Client: Which surface of the target does this nanobody cover?

Target: MSHRLKTGDRVTWNTPQGMTTGTVVRRIIRDTELDGHTVAASKDDPYYEVESEKSGQHTVQPADGLEKVHKH

Starting nanobody: EVQLVESGGGLVQAGGSLRLSCAASGFTFSDYAVYWYRQAPGKEREWVAAINDAGITEYADSVKGRFTISRDNSKNTVYLQMNSLKPEDTAVYYCNVAVYRGGIVSKMYWGQGTQVTVSS

Predicted structure:
Amino acid sequence: MSHRLKTGDRVTWNTPQGMTTGTVVRRIIRDTELDGHTVAASKDDPYYEVESEKSGQHTVQPADGLEKVHKH
Amino acid sequence: EVQLVESGGGLVQAGGSLRLSCAASGFTFSDYAVYWYRQAPGKEREWVAAINDAGITEYADSVKGRFTISRDNSKNTVYLQMNSLKPEDTAVYYCNVAVYRGGIVSKMYWGQGTQVTVSS
Repeated sequence: MSHRLKTGDRVTWNTPQGMTTGTVVRRIIRDTELDGHTVAASKDDPYYEVESEKSGQHTVQPADGLEKVHKH
Repeated sequence: EVQLVESGGGLVQAGGSLRLSCAASGFTFSDYAVYWYRQAPGKEREWVAAINDAGITEYADSVKGRFTISRDNSKNTVYLQMNSLKPEDTAVYYCNVAVYRGGIVSKMYWGQGTQVTVSS
């Protein structure tokens, strides 16, 4: 079961160098231009801007590319 | 056009082995990590193993020591060697790649999956 992610949620996602961990910065539900690339998002196909814990870099991930981290 | 095709699943008795393949096309395969996931009926999809662009591997604890992921970039193929199989390994196995545009926006690509059934 996936739940709608919220700002601050701790998540993992896949990169070419391996899985990485970070936090959700914002939810994107409308077409948005980021660094010259169009993110074709909607309420039914949301994307999330995420910030890497280690590097502080931001990327944009589709909802099916994120997995919420559950601490003990 | 990005495509991933899994093969090599089947029925095997507990303690047996299978080798899965994930053949890729439509992108520069060697630049990306490839991930194996599995999903058993009624359960959430779980990560199994990964091999990154440099050939560095990672495994879920439940399969460590039994499964080996490898890649052959000349064939655009990743393999999952599954040894000492247990009934709890029964699942549909999927390969996955996250492809990035400009290094910023990812798109997830999934294969159709291959069924692995381990009987006792």

Consultant: It covers a hairpin loop and neighbouring strands of a hypervirulence associated TUDOR domain-containing protein from Burkholderiaceae. The binder surrounds target N14 to M19, while its CDR3 pairs backbone to backbone with target V60. Numbering is sequential along each chain. All structures and mutation effects here are computed, not measured.

Client: Binder Y100 touches target T15, P16 and T59 and hydrogen-bonds to Q61 and the N14 backbone. Binder S106 bonds to target V60 and Q61. How does Y100->T/S106->I stack up against the start?

Consultant: Far behind in predicted binding, with no reliable placement. Losing the tyrosine or crowding position 106 could explain it. The start remains the incumbent, the design carried forward.

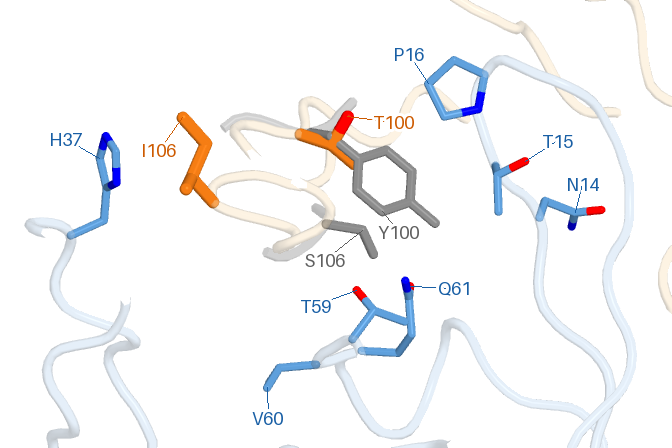
Y100->T/S106->I near target N14, P16 and Q61, with old side chains gray, new ones orange and target residues blue. Only one of the repeated predictions is pictured each time, with dashes for its possible hydrogen bonds; only those that persist from model to model count as bonds in the text.

Client: Binder Y32 rests on target P16, binder I104 meets target D35 and V60, and binder V105 touches target V39. Is the target held less tightly after Y32->M/I104->L/V105->I?

Consultant: No, the prediction is much tighter, making this the incumbent. M32 only grazes target P16, but L104 adds target L34 and T59, and I105 adds target H37 and V60. Binder W110 gains a hydrogen bond to target D64. Fuller hydrophobic packing probably helps, though no mutation is isolated.

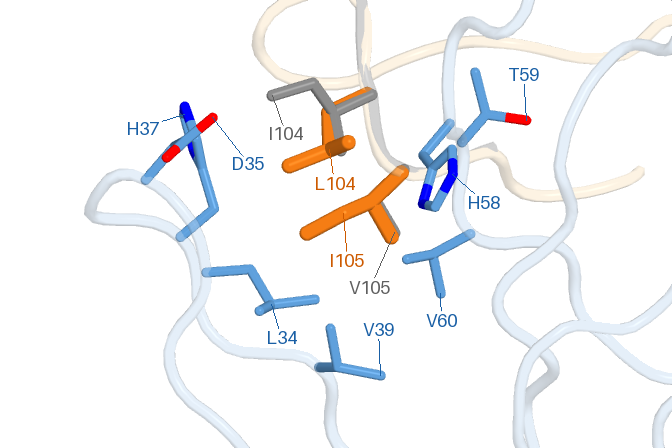
I104->L/V105->I beside target L34, H37, V39 and V60.

Client: Binder A33 touches target P16, binder Y100 bridges target N14 and Q61, and binder R101 bonds to target T38's backbone. Does A33->L/Y100->L/R101->K improve binding?

Consultant: No, predicted binding is far worse, and no dependable complex emerges. Leucine cannot supply tyrosine's side-chain hydrogen bonds, and may be too large at 33.

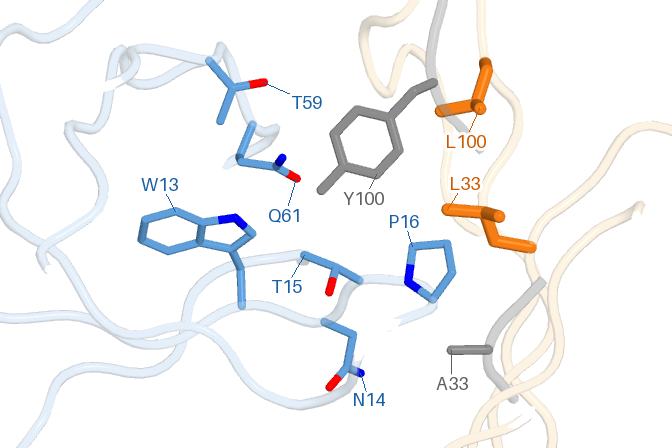
Y100->L/A33->L near target N14, P16 and Q61.

Client: Binder D53 meets target P16 through packing and a backbone bond. Tell me how D53->H/R101->G, which also removes the arginine reaching target T38, alters the interaction.

Consultant: The modelled interaction is greatly diminished. H53 only brushes target Q17, G101 makes no lasting contact, and binder N52 lets go of target Q17. New contacts elsewhere apparently cannot compensate.

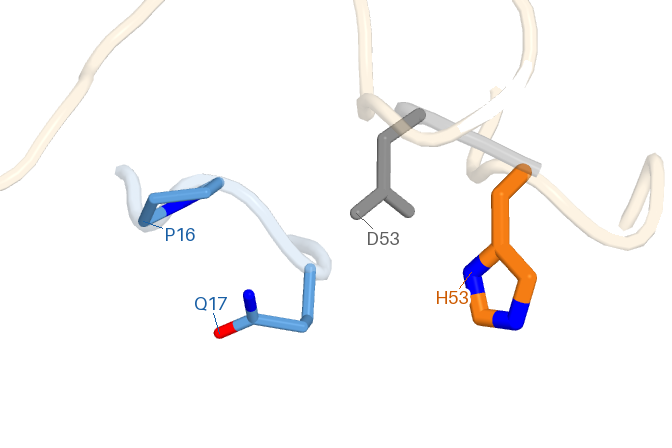
D53->H beside target P16 and Q17.

Client: Binder N52 holds target Q17, while binder Y100 and S106 both bond to target Q61. Could you explain how N52->T/Y100->N/S106->G affects recognition?

Consultant: Predicted recognition suffers badly, leaving the placement uncertain. The shorter side chains may miss their partners, and glycine may loosen the paired strand.

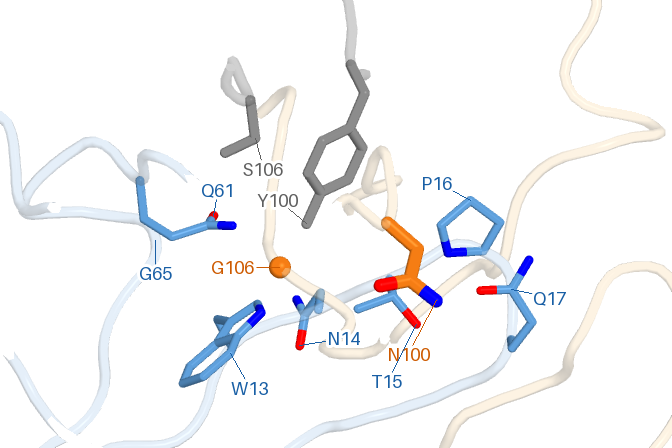
Y100->N/S106->G laid onto the incumbent's pose, near target N14, P16 and Q61.

Client: Binder M32 and G102 skim target P16 and H37, respectively. How does M32->W/G102->H compare with the incumbent?

Consultant: Roughly level in predicted binding, so the incumbent stays. Each new ring settles against that same neighbour, but bonds to target T38 and D64 vanish, as does binder I105's contact with target H37. Gains and losses may cancel.

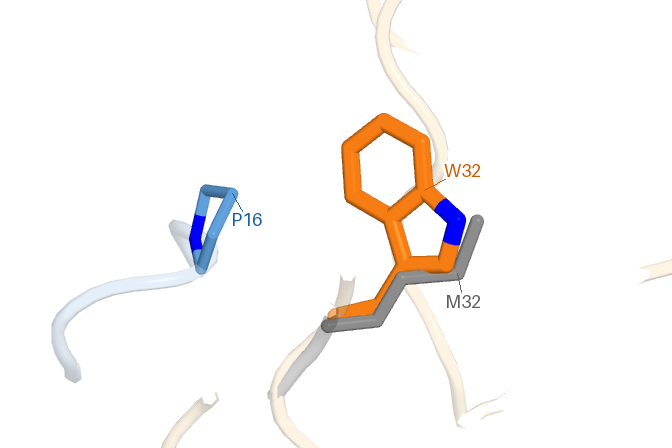
M32->W beside target P16.

Client: Binder Y100 and L104 lean on target T59, which binder G103 grazes, and the leucine also meets target L34 and D35. Does Y100->I/G103->T/L104->D loosen the hold?

Consultant: Yes, the expected hold is far weaker, with no trustworthy arrangement. Besides losing the tyrosine, this mutant risks repulsion between its aspartate and target D35.

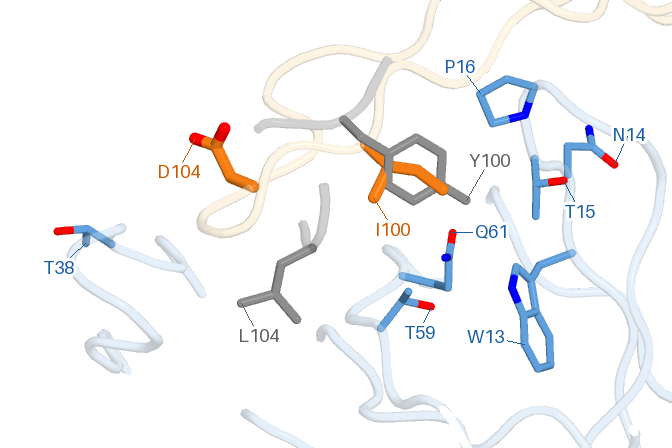
Y100->I/L104->D overlaid on the incumbent's pose, near target N14, T59 and Q61.

Client: Binder E58 skims target M19, binder A98 touches target N14, and binder L104 lies against target L34, D35 and T59. Does E58->Y/A98->R/L104->I bind better?

Consultant: No, computed binding is far worse, and the docking is unresolved. The starting design docks with isoleucine at 104, so arginine crowding target N14 is a likelier cause, though unproven.

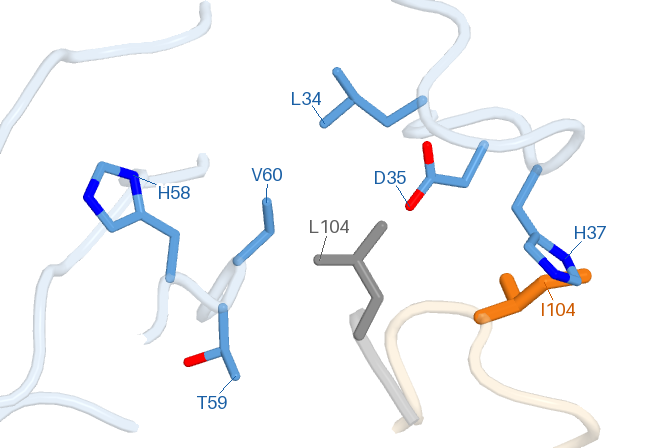
L104->I laid onto the incumbent's pose, beside target L34, D35 and T59.

Client: Binder D31 and E58 lightly touch target P16 and M19, respectively, and binder S106 bonds to target V60 and Q61. Describe what D31->Y/E58->I/S106->T does to the interaction.

Consultant: It is sharply diminished in the prediction, without a credible complex. A branched side chain may fit poorly at 106, but the contacts don't settle the cause.

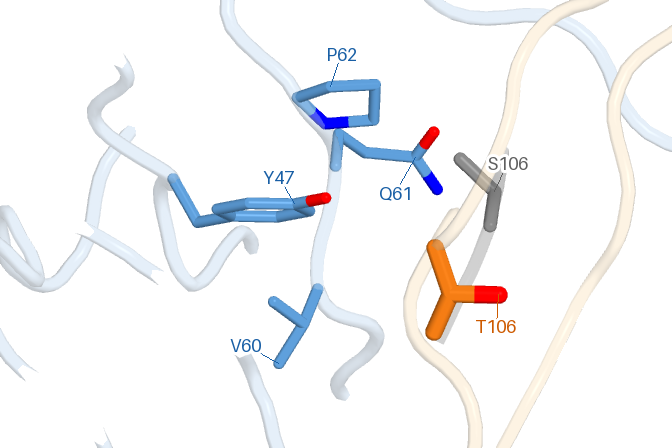
S106->T overlaid on the incumbent's pose, near target V60, Q61 and P62.

Client: Binder M108 lies across target P62, D64 and G65. I wonder what M108->F means for recognition.

Consultant: Predicted recognition suffers. The ring trades target D64 for N14, and binder N52 loses target Q17. A rigid ring may shift the binder where flexible methionine adapts.

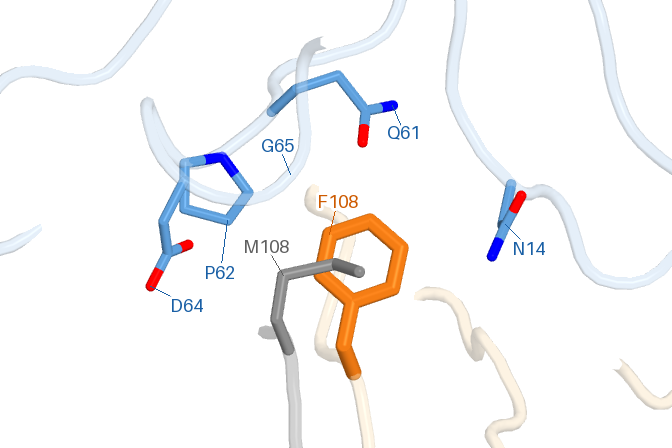
M108->F among target N14, P62, D64 and G65.

Client: Binder Y35 nestles against target N14, G18 and M19, hydrogen-bonding to the hairpin's backbone. Where does Y35->R stand against the incumbent?

Consultant: Far behind on modelled binding, with no settled position. A flexible, charged side chain probably cannot replace the ring's packing.

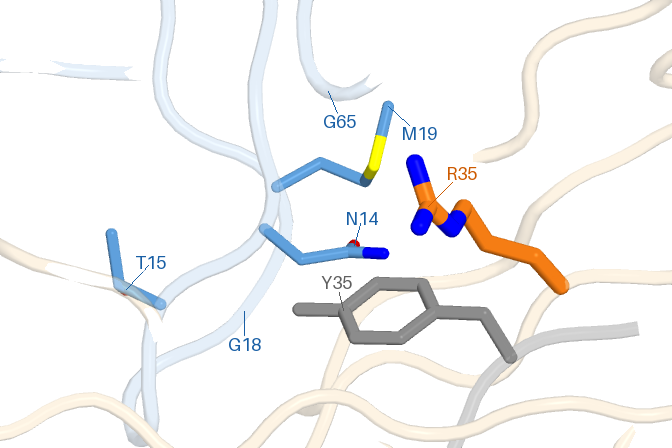
Y35->R near target N14, G18 and M19.

Client: Binder D53 touches target P16 and shares a backbone bond with it. Is the target bound less tightly after D53->I?

Consultant: No, about equally tightly by prediction, and the incumbent stays. Both contacts survive, suggesting that the backbone matters more here than the charge.

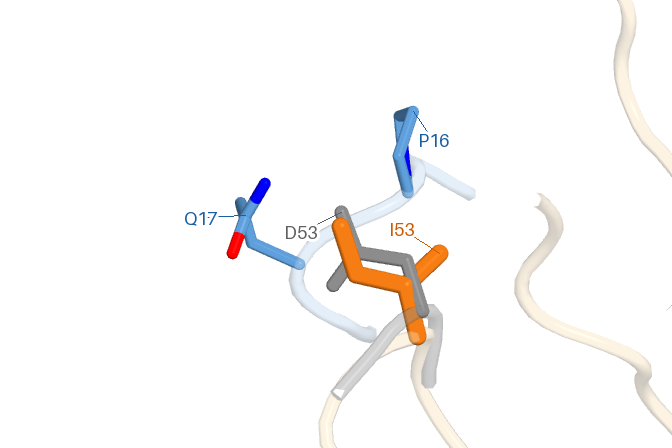
D53->I beside target P16 and Q17.

Client: Binder S106 pairs with target V60's backbone and hydrogen-bonds to target Q61. Does S106->A improve binding?

Consultant: Yes, predicted binding goes up, and this mutant becomes the incumbent. Alanine keeps the backbone pairing and rests against target Q61 instead of bonding to it. A methyl group may fit without the cost of stripping water from a hydroxyl.

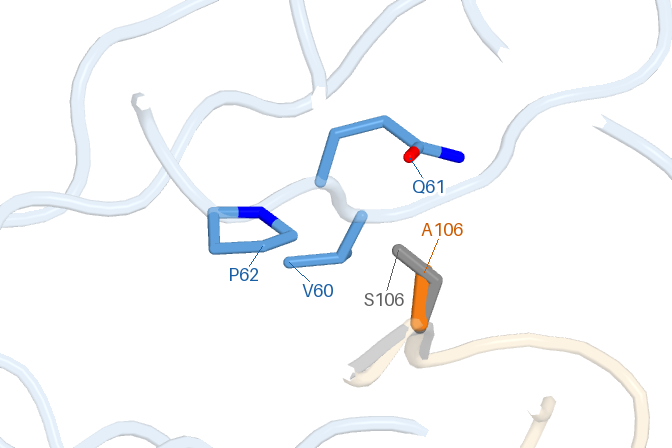
S106->A beside target V60, Q61 and P62.

Client: Binder A33 and Y100 touch target P16, and binder Y35 covers target N14, G18 and M19. How does A33->I/Y35->E/Y100->G alter the interaction?

Consultant: The computed interaction is greatly diminished, and no convincing placement remains. Removing both rings probably leaves the hairpin unsupported.

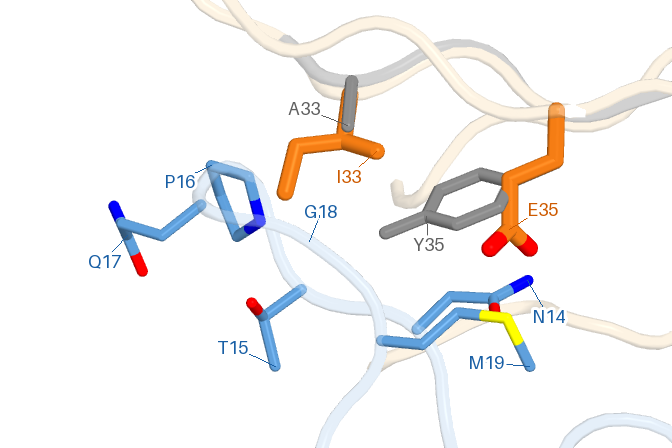
Y35->E/A33->I laid onto the incumbent's pose, along target N14 to M19.

Client: Binder D31 grazes target P16, while binder Y35 bonds to the backbone of target T15 and G18. Can you help me understand recognition after D31->R/Y35->R?

Consultant: It is predicted to suffer severely, with the docking again uncertain. Y35->R is damaging alone, so it probably suffices to explain this.

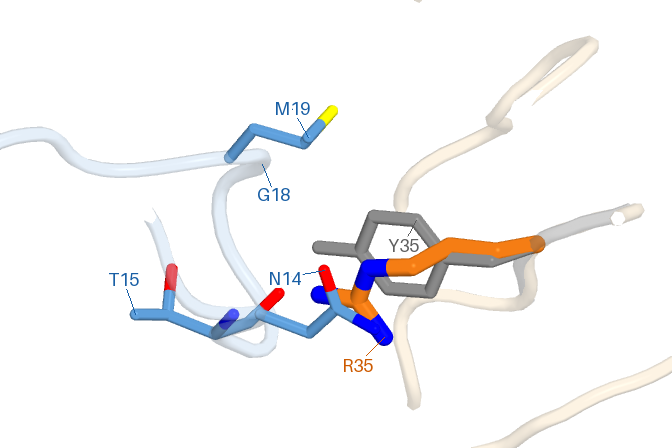
Y35->R overlaid on the incumbent's pose, near target N14, T15, G18 and M19.

Client: Binder Y35 offers its ring and hydroxyl to the hairpin, and binder D53 meets target P16. How does Y35->F/D53->S stack up against the incumbent?

Consultant: Ahead in predicted binding, so it takes over. F35 gives up the hydroxyl's bonds but keeps the packing and adds target W13. S53 retains the backbone pairing with target P16 and bonds further to that backbone. Binder A33 replaces binder Y37 in bonding to target N14, and binder E58 bonds to target M19. The ring seems to matter more than its hydroxyl, though neither mutation can take sole credit.

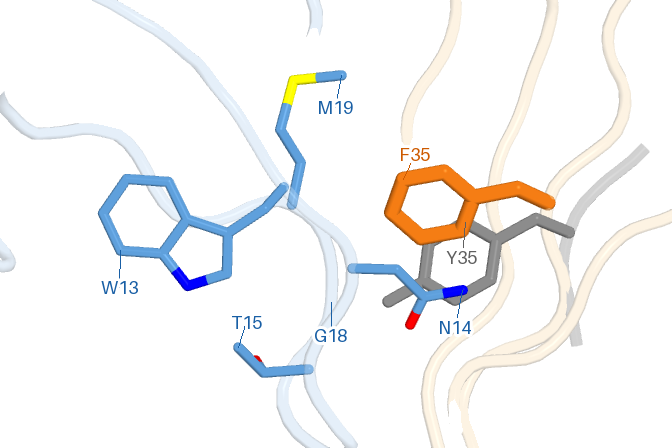
Y35->F among target W13, N14, G18 and M19.

Client: Which design comes out best overall?

Consultant: That one, carrying Y32->M/Y35->F/D53->S/I104->L/V105->I/S106->A. It has a confidently modelled interface and is predicted to bind far better than the start.

Final nanobody: EVQLVESGGGLVQAGGSLRLSCAASGFTFSDMAVFWYRQAPGKEREWVAAINSAGITEYADSVKGRFTISRDNSKNTVYLQMNSLKPEDTAVYYCNVAVYRGGLIAKMYWGQGTQVTVSS

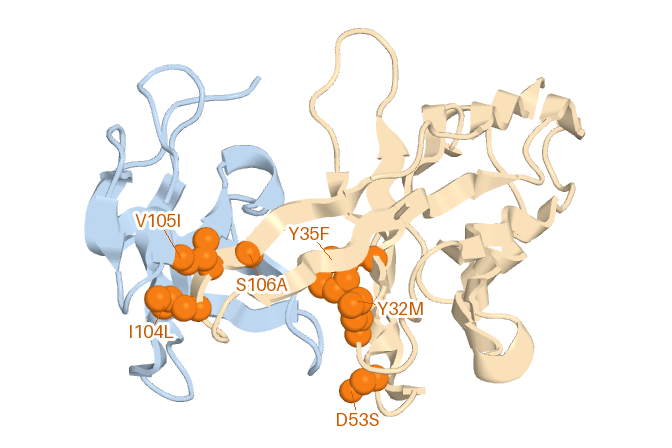
The final complex, with the target pale blue, the binder pale orange and side chains that differ from the start as orange spheres.

Client: What does this target want from a binder?

Consultant: At the target's hairpin, the predictions favor an aromatic ring at binder 35, with binder W47 against target M19 and binder N52 holding target Q17. They also favor keeping binder Y100 and the small alanines at 33 and 98, although these only change alongside other positions. Binder 53 accepts aspartate, isoleucine or serine, each preserving the backbone bond to target P16.

Along target V60, they favor backbone pairing with aliphatic side chains: leucine at binder 104, isoleucine at 105 and alanine at 106, followed by flexible methionine at 108.

They argue directly against arginine at binder 35 and phenylalanine at 108. On the weaker evidence of combined mutations, they also discourage replacing Y100, adding bulk at 33, 98 or 106, and placing an acid at 35 or 104.